# Minibinder substitutions at the helical surface of a RanBP2-type domain-containing protein

A tyrosine on one of the target's helices distinguishes this site, offering both a packing surface and a hydrogen bond to the binder's backbone. The target is a RanBP2-type domain-containing protein from Gammaproteobacteria, and its partner is a 94-residue minibinder. All structures and binding effects described here are computed rather than measured.

Target sequence: MDNWFNLYRASHSLEAHALKGALEVEGIPVRLSGEGLAGAVGELPVDLLQVTLLVREQDRSRAGRVIERYQQRQGNGWLCGQCGEENEANFEICWRCRHDPHDA

Starting binder: SRERMRERLREIVEREMAAREGAAKDPEFRRKITERALETIEAGKRKREGFHETLASPKGRPIILFMRIEGPDGKLEPVELKLSPKELRHIVAQ

The predicted pose of the binder on its target:
Amino acid sequence: MDNWFNLYRASHSLEAHALKGALEVEGIPVRLSGEGLAGAVGELPVDLLQVTLLVREQDRSRAGRVIERYQQRQGNGWLCGQCGEENEANFEICWRCRHDPHDA
Amino acid sequence: SRERMRERLREIVEREMAAREGAAKDPEFRRKITERALETIEAGKRKREGFHETLASPKGRPIILFMRIEGPDGKLEPVELKLSPKELRHIVAQ
């Protein structure tokens, strides 16, 4: 019942802790694996320095969607040349003034 | 150090909360956000290799911190704090 499933391998500990926070606000318990190794030894291979997020099997699907949404929101934004508003990377036109930077 | 990071985080939180209403106007609420964000960043820094690579990369992505912070009415309020790579570098700069 409380089997911990490897959900996602974060490339670094700040990403892991940010994702842990995102999962926890959704009510999903999270464990981190690999943190001790990254902090203890400076000569380990880079792939051993990654931090793995673990969730319970029952939370696997929901947690996966949280990770996906988080990654979508991490996209680089852009500033509208017309109104100056900040836009998410996946916005093709400015959300505020509807300026289309490709219509120049 | 930790005190410099706290002050730099405080400046960002104050700026982000300035245009918002409700609990965002409460200084104690803002202080709690700052402390929670500081705890998360410090946890990330204890893992030396990945943290510095993220901050140094020109293709770095923002980090979004999600938290629930008790407001002045005792209700837990959802808070999102998006930190750009530039802001993260500023927070942890020597």
């Amino acid at each position: 019942m409380d089997n911990w499933f490897n959900l996602y391998r974060a490339s670094h500990s700040l990403e892991a802790h940010a994702l842990k926070g995102a999962l926890e606000v959704e009510g999903i318990p999270v464990r981190l694996s690999g943190e001790g190794l990254a902090g203890a030894v400076g000569e380990l291979p880079v792939d051993l320095l990654q931090v793995t997020l673990l969730v319970r099997e029952q939370d696997r699907s929901r947690a996966g969607r949280v990770i996906e949404r988080y990654q979508q929101r991490q996209g680089n934004g852009w500033l509208c040349g017309q109104c100056g508003e900040e836009n998410e990377a996946n916005f093709e036109i400015c959300w505020r003034c509807r300026h289309d930077p490709h219509d120049a | 150090s930790r005190e410099r990071m706290r002050e730099r985080l405080r400046e960002i939180v104050e700026r982000e909360m300035a245009a918002r209403e409700g609990a965002a106007k409460d200084p104690e609420f803002r202080r709690k956000i700052t402390e929670r964000a500081l705890e998360t960043i410090e946890a990330g820094k204890r893992k030396r290799e990945g943290f510095h690579e993220t901050l140094a990369s020109p293709k770095g992505r923002p980090i979004i911190l999600f938290m629930r912070i008790e407001g002045p009415d005792g209700k837990l309020e959802p808070v999102e704090l998006k930190l750009s790579p530039k802001e993260l570098r500023h927070i942890v700069a020597q």

Substitutions are always in the binder, and each mutant is compared with the baseline, the best design up to that point.

## Helix 2 and the path to strand 1

G50→A appears to impair predicted binding severely. This loop glycine has no steady target contact, yet the alanine mutant cannot be placed reliably on the target. The contacts do not explain the loss, but the loop may need a backbone shape that glycine adopts most easily.

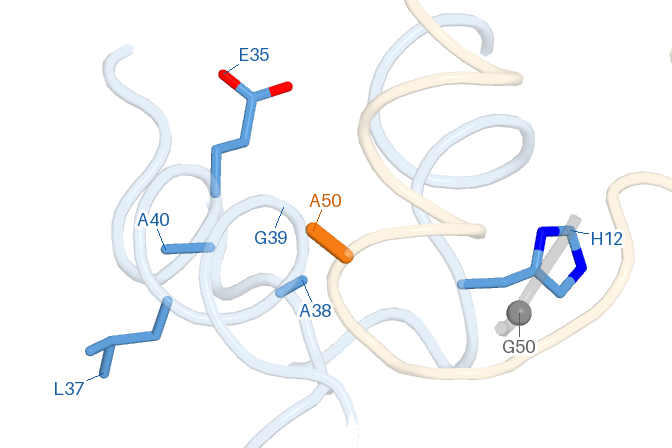
G50→A is overlaid on the baseline pose, with the old residue gray, the new one orange, and target residues including H12, E35 and A38 blue. These views use one predicted model apiece and draw its polar contacts as dashes; the text follows the consensus of the predictions, so the two can differ.

For the variant combining T54→Q, P62→N and I64→D, the interface is predicted to bind far worse. In the baseline, T54 in helix 3 rests on target H12, and the backbone of loop residue P62 hydrogen-bonds to target Q74. I64, in strand 1, makes a backbone hydrogen bond to target Y70 and lies against target Y70 and R73. The mutant has no dependable pose. Burying a charge in place of isoleucine could be costly, but the three effects cannot be separated.

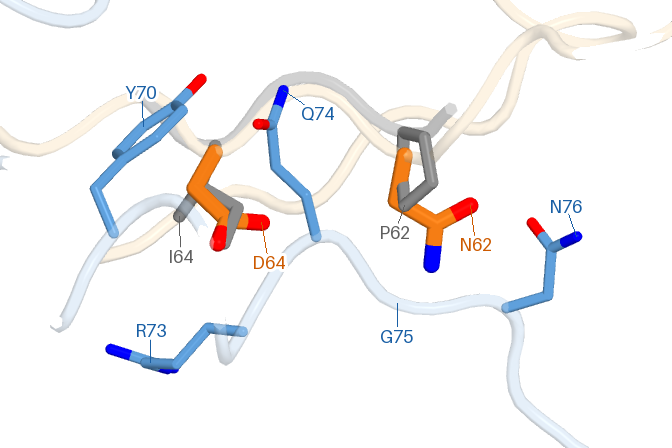
I64→D and P62→N are overlaid on the baseline pose beside target Y70, R73 and Q74.

The short version for K47→S: better binding is predicted. The lysine in helix 2 only leans against target E35, despite their opposite charges, whereas serine hydrogen-bonds to it. A short hydroxyl side chain may engage the glutamate without the cost of ordering a long, flexible one. S47 enters the baseline.

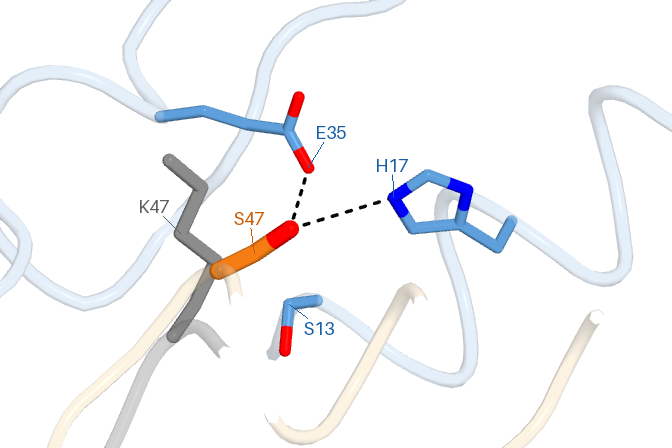
K47→S is shown near target S13, H17 and E35, with the old binder overlaid on the new pose.

## The strands and an adjoining loop

The R68→G mutant looks like a large step backward in predicted binding. R68, in strand 1, lies against target V25 and hydrogen-bonds to its backbone. With glycine, no reliable complex emerges. Removing the side chain probably sacrifices that anchor and may also loosen the strand.

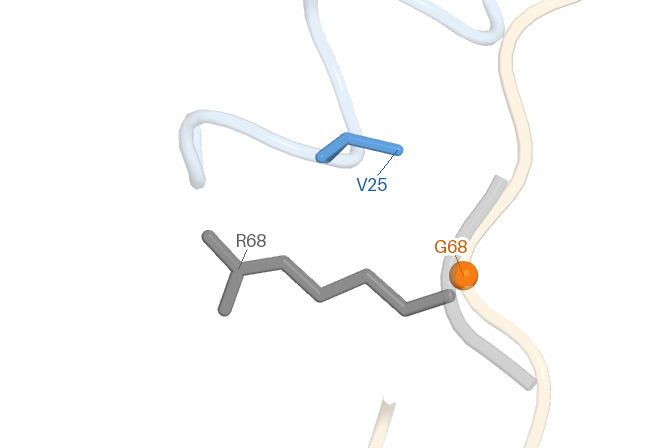
R68→G is shown beside target V25.

Introduced into the baseline, S84→T produces no net change in computed binding. Neither residue makes lasting contact with the target from this loop, so the extra methyl group presumably has little to act on. S84 stays.

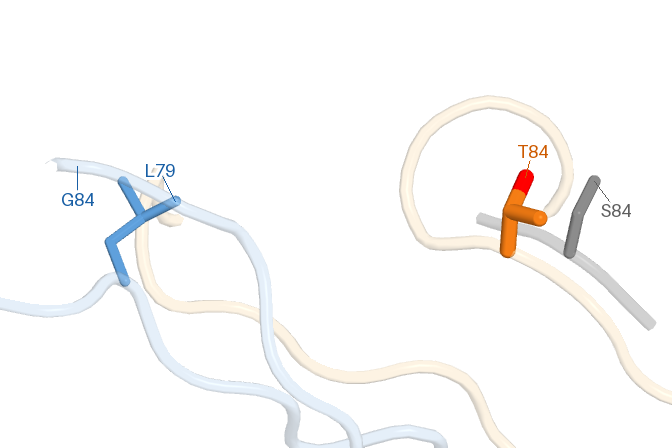
S84→T is shown with target L79 and G84.

E80→D appears to impair modelled binding. E80, in strand 2, forms a salt bridge with target R73, and aspartate keeps it while also settling against that arginine. No lost contact accounts for the decline, although the shorter side chain may pair with poorer geometry. E80 is retained.

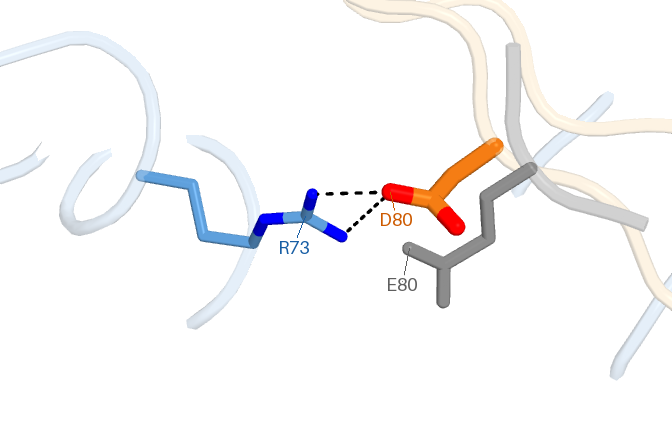
E80→D is shown beside target R73.

For the F66→S variant, the interface is predicted to bind better. The phenylalanine in strand 1 touches target A22, V25 and Y70, whereas serine keeps only A22, and the binder repositions. Losing hydrophobic contact is usually costly, but here the ring may keep the binder from a better overall fit. S66 joins S47 in the baseline.

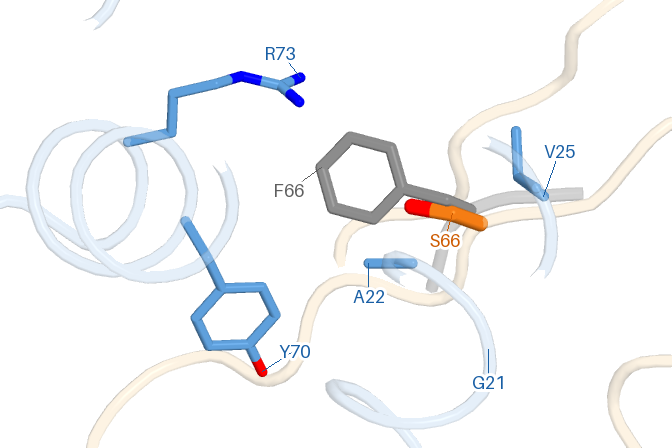
F66→S is shown among target A22, V25 and Y70.

## Helix 2 and the loops around helix 3

The short version for S47→E: likely no change in predicted binding. Serine's hydrogen bond and packing with target E35 give way to similar contacts with target H17 as the binder moves. The exchange seems roughly even, and S47 stays.

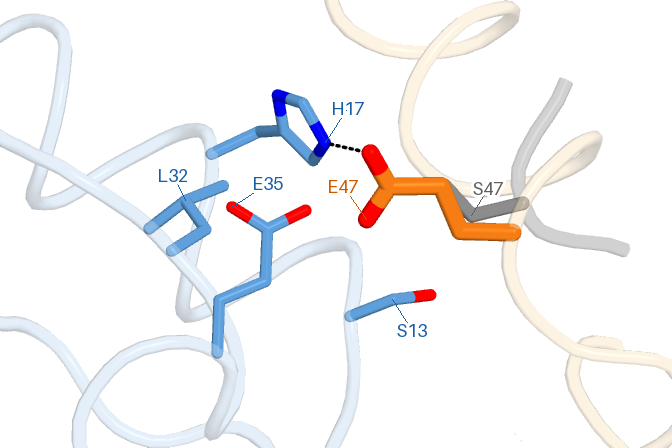
S47→E is shown with target S13, H17 and E35.

The S47→R mutant looks like a major setback for predicted binding. Serine hydrogen-bonds to target E35, and arginine might seem a natural partner for that acid, but the mutant finds no convincing pose. Together with the lysine result, this suggests that long, positively charged side chains fit poorly here.

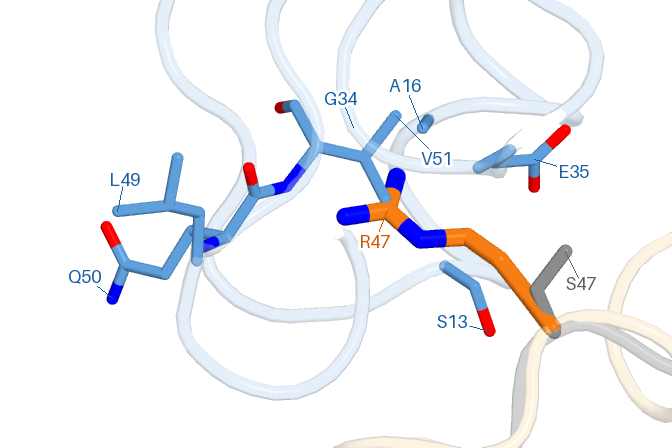
S47→R is overlaid on the baseline pose near target S13, A16 and E35.

Introduced together into the baseline, R48→T, G50→V and R61→H produce a large loss in computed binding. All three sit in loops, where R48 grazes target S13, G50 has no steady partner, and R61 rests on target N76. The mutant's placement is too uncertain to assign contacts. Valine may restrict the loop, as suspected for alanine at position 50, but the other substitutions could also contribute.

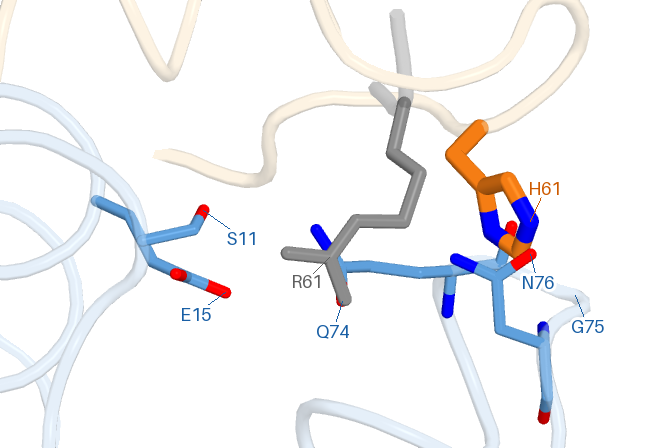
R61→H is overlaid on the baseline pose near target E15, Q74 and N76.

The combination of S47→H, G50→N and S66→F appears to impair predicted binding. In a shifted pose, H47 touches target E35 without serine's hydrogen bond, N50 gains contact with target V46, and F66 again reaches target V25 and Y70 as well as A22. The decline agrees with the earlier preferences for G50 and S66, though it cannot be assigned to one substitution. The baseline is unchanged.

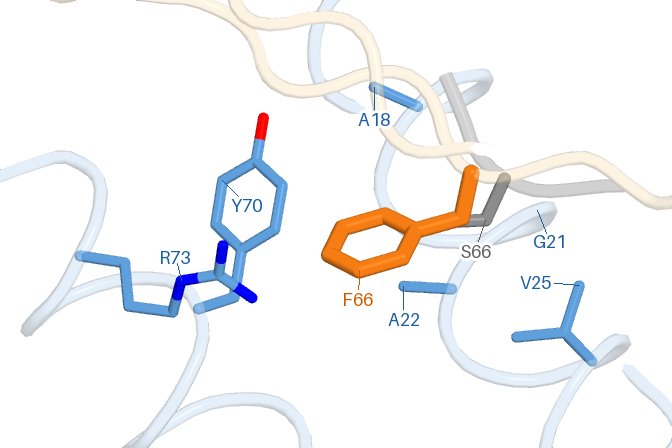
S66→F is shown among target A22, V25 and Y70.

For the variant carrying S47→E, R48→D and G60→F, the interface is predicted to bind better. The binder shifts, and E47 trades serine's hydrogen bond to target E35 for bonds to target S13 and H17. It also lies against target H17, E35 and G36, despite sharing E35's charge. D48 brushes target H12 and S13, where arginine grazed only S13. F60 rests on target H12, whereas the loop glycine had no steady contact.

S47→E alone is neutral, so the gain probably involves the other substitutions or their interplay with it. Aromatic packing against histidine is a plausible contributor, but no mutant isolates it. All three substitutions enter the baseline.

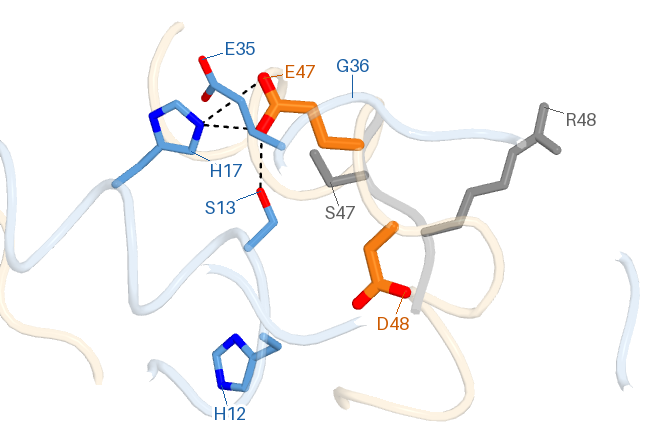
S47→E and R48→D are shown near target H12, S13, H17 and E35, with the old binder overlaid on the new pose.

## The helix 2 region and strand 1

The short version for E47→H: likely no change in modelled binding. Histidine keeps contact with target E35 and has a backbone hydrogen bond to target S13, but loses target H17 and G36. Relief of charge repulsion may offset those losses. E47 stays.

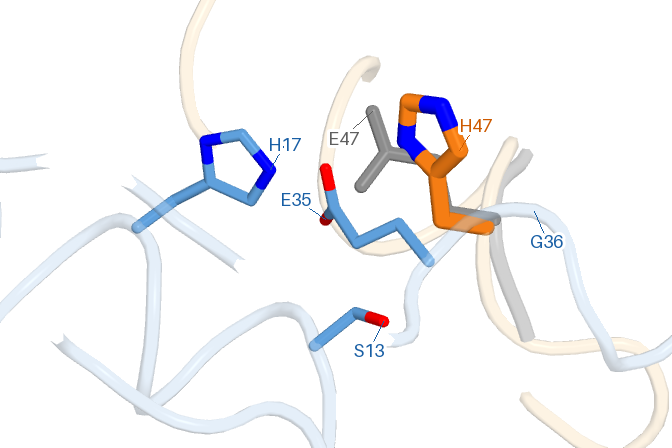
E47→H is shown with target S13, H17, E35 and G36.

The E49→K mutant looks like a wash in the predictions. Glutamate in this loop touches target A38, while lysine touches target G42. Neither partner is charged, which may explain why the charge reversal is tolerated. The baseline keeps E49.

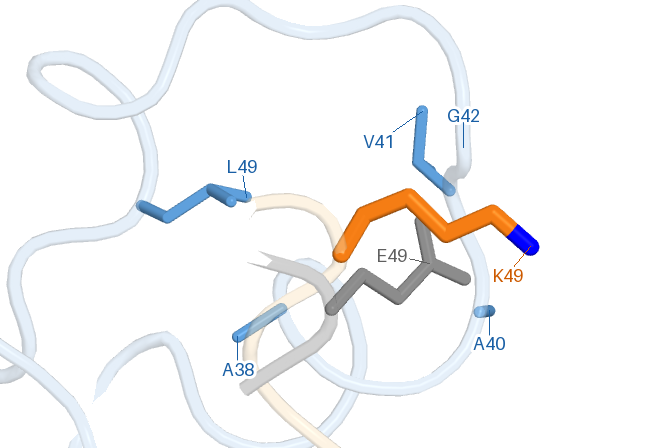
E49→K is shown near target A38, V41 and G42.

Introduced into the baseline, A43→E produces no net change in expected binding. Both side chains meet target H17 from helix 2, although the binder's position changes. Glutamate seems to be accommodated without gaining a hydrogen bond, and A43 remains.

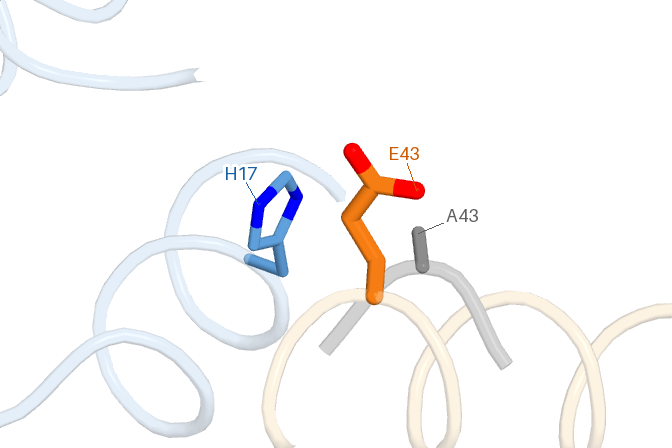
A43→E is shown beside target H17.

M67→I appears to impair predicted binding sharply. M67, in strand 1, makes only glancing contact with target V25, yet the isoleucine mutant yields no trustworthy complex. So slight a contact does not explain the loss. The branched side chain may instead disturb the binder's own packing, and M67 is kept.

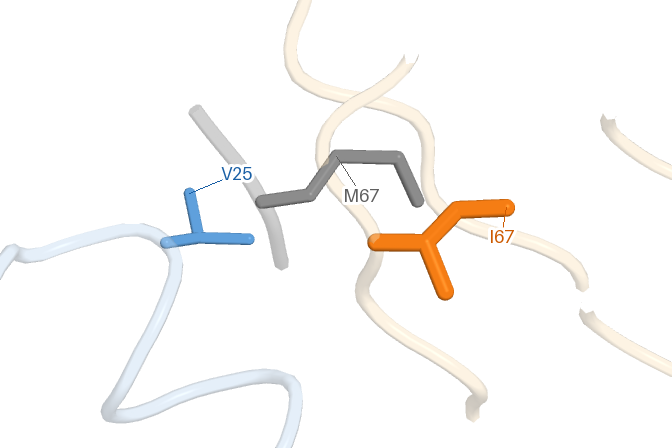
M67→I is shown beside target V25.

## The whole interface

The best design carries K47→E, R48→D, G60→F and F66→S relative to the start. It is predicted to bind far better than the starting binder, and its interface is modelled with confidence.

Final binder: SRERMRERLREIVEREMAAREGAAKDPEFRRKITERALETIEAGKREDEGFHETLASPKFRPIILSMRIEGPDGKLEPVELKLSPKELRHIVAQ

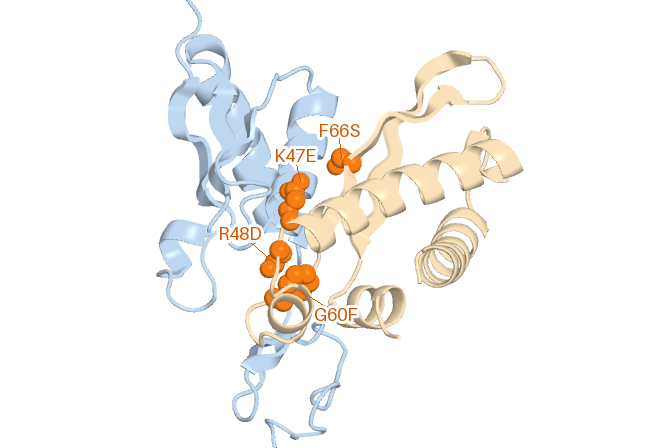
The final complex is shown with the target pale blue, the binder pale orange, and side chains that differ from the start as orange spheres.

The predictions favor a binder that lays strand 1 along the target's helices, with hydrophobic I63, I64 and L65 against target L14, Y70 and A18, respectively. Backbone hydrogen bonds join P62 to target Q74 and I64 to target Y70. Single substitutions support serine over phenylalanine at 66, arginine at 68 for the backbone of target V25, and glutamate over aspartate at 80 for target R73.

Elsewhere, the models favor serine, glutamate or histidine at binder position 47, near target H17 and E35, with E47, D48 and F60 supported as a set. Binder T40 meets target H17, F51 and L88 meet target L14, and K82 bonds to the backbone of target R73, although these positions are not varied. Binder positions 43, 49 and 84 tolerate the substitutions tried.

The predictions disfavor lysine and especially arginine at binder position 47, and the combination of Q54, N62 and D64. They also argue against replacing binder G50 or putting isoleucine in place of M67, even though both residues have little direct contact with the target.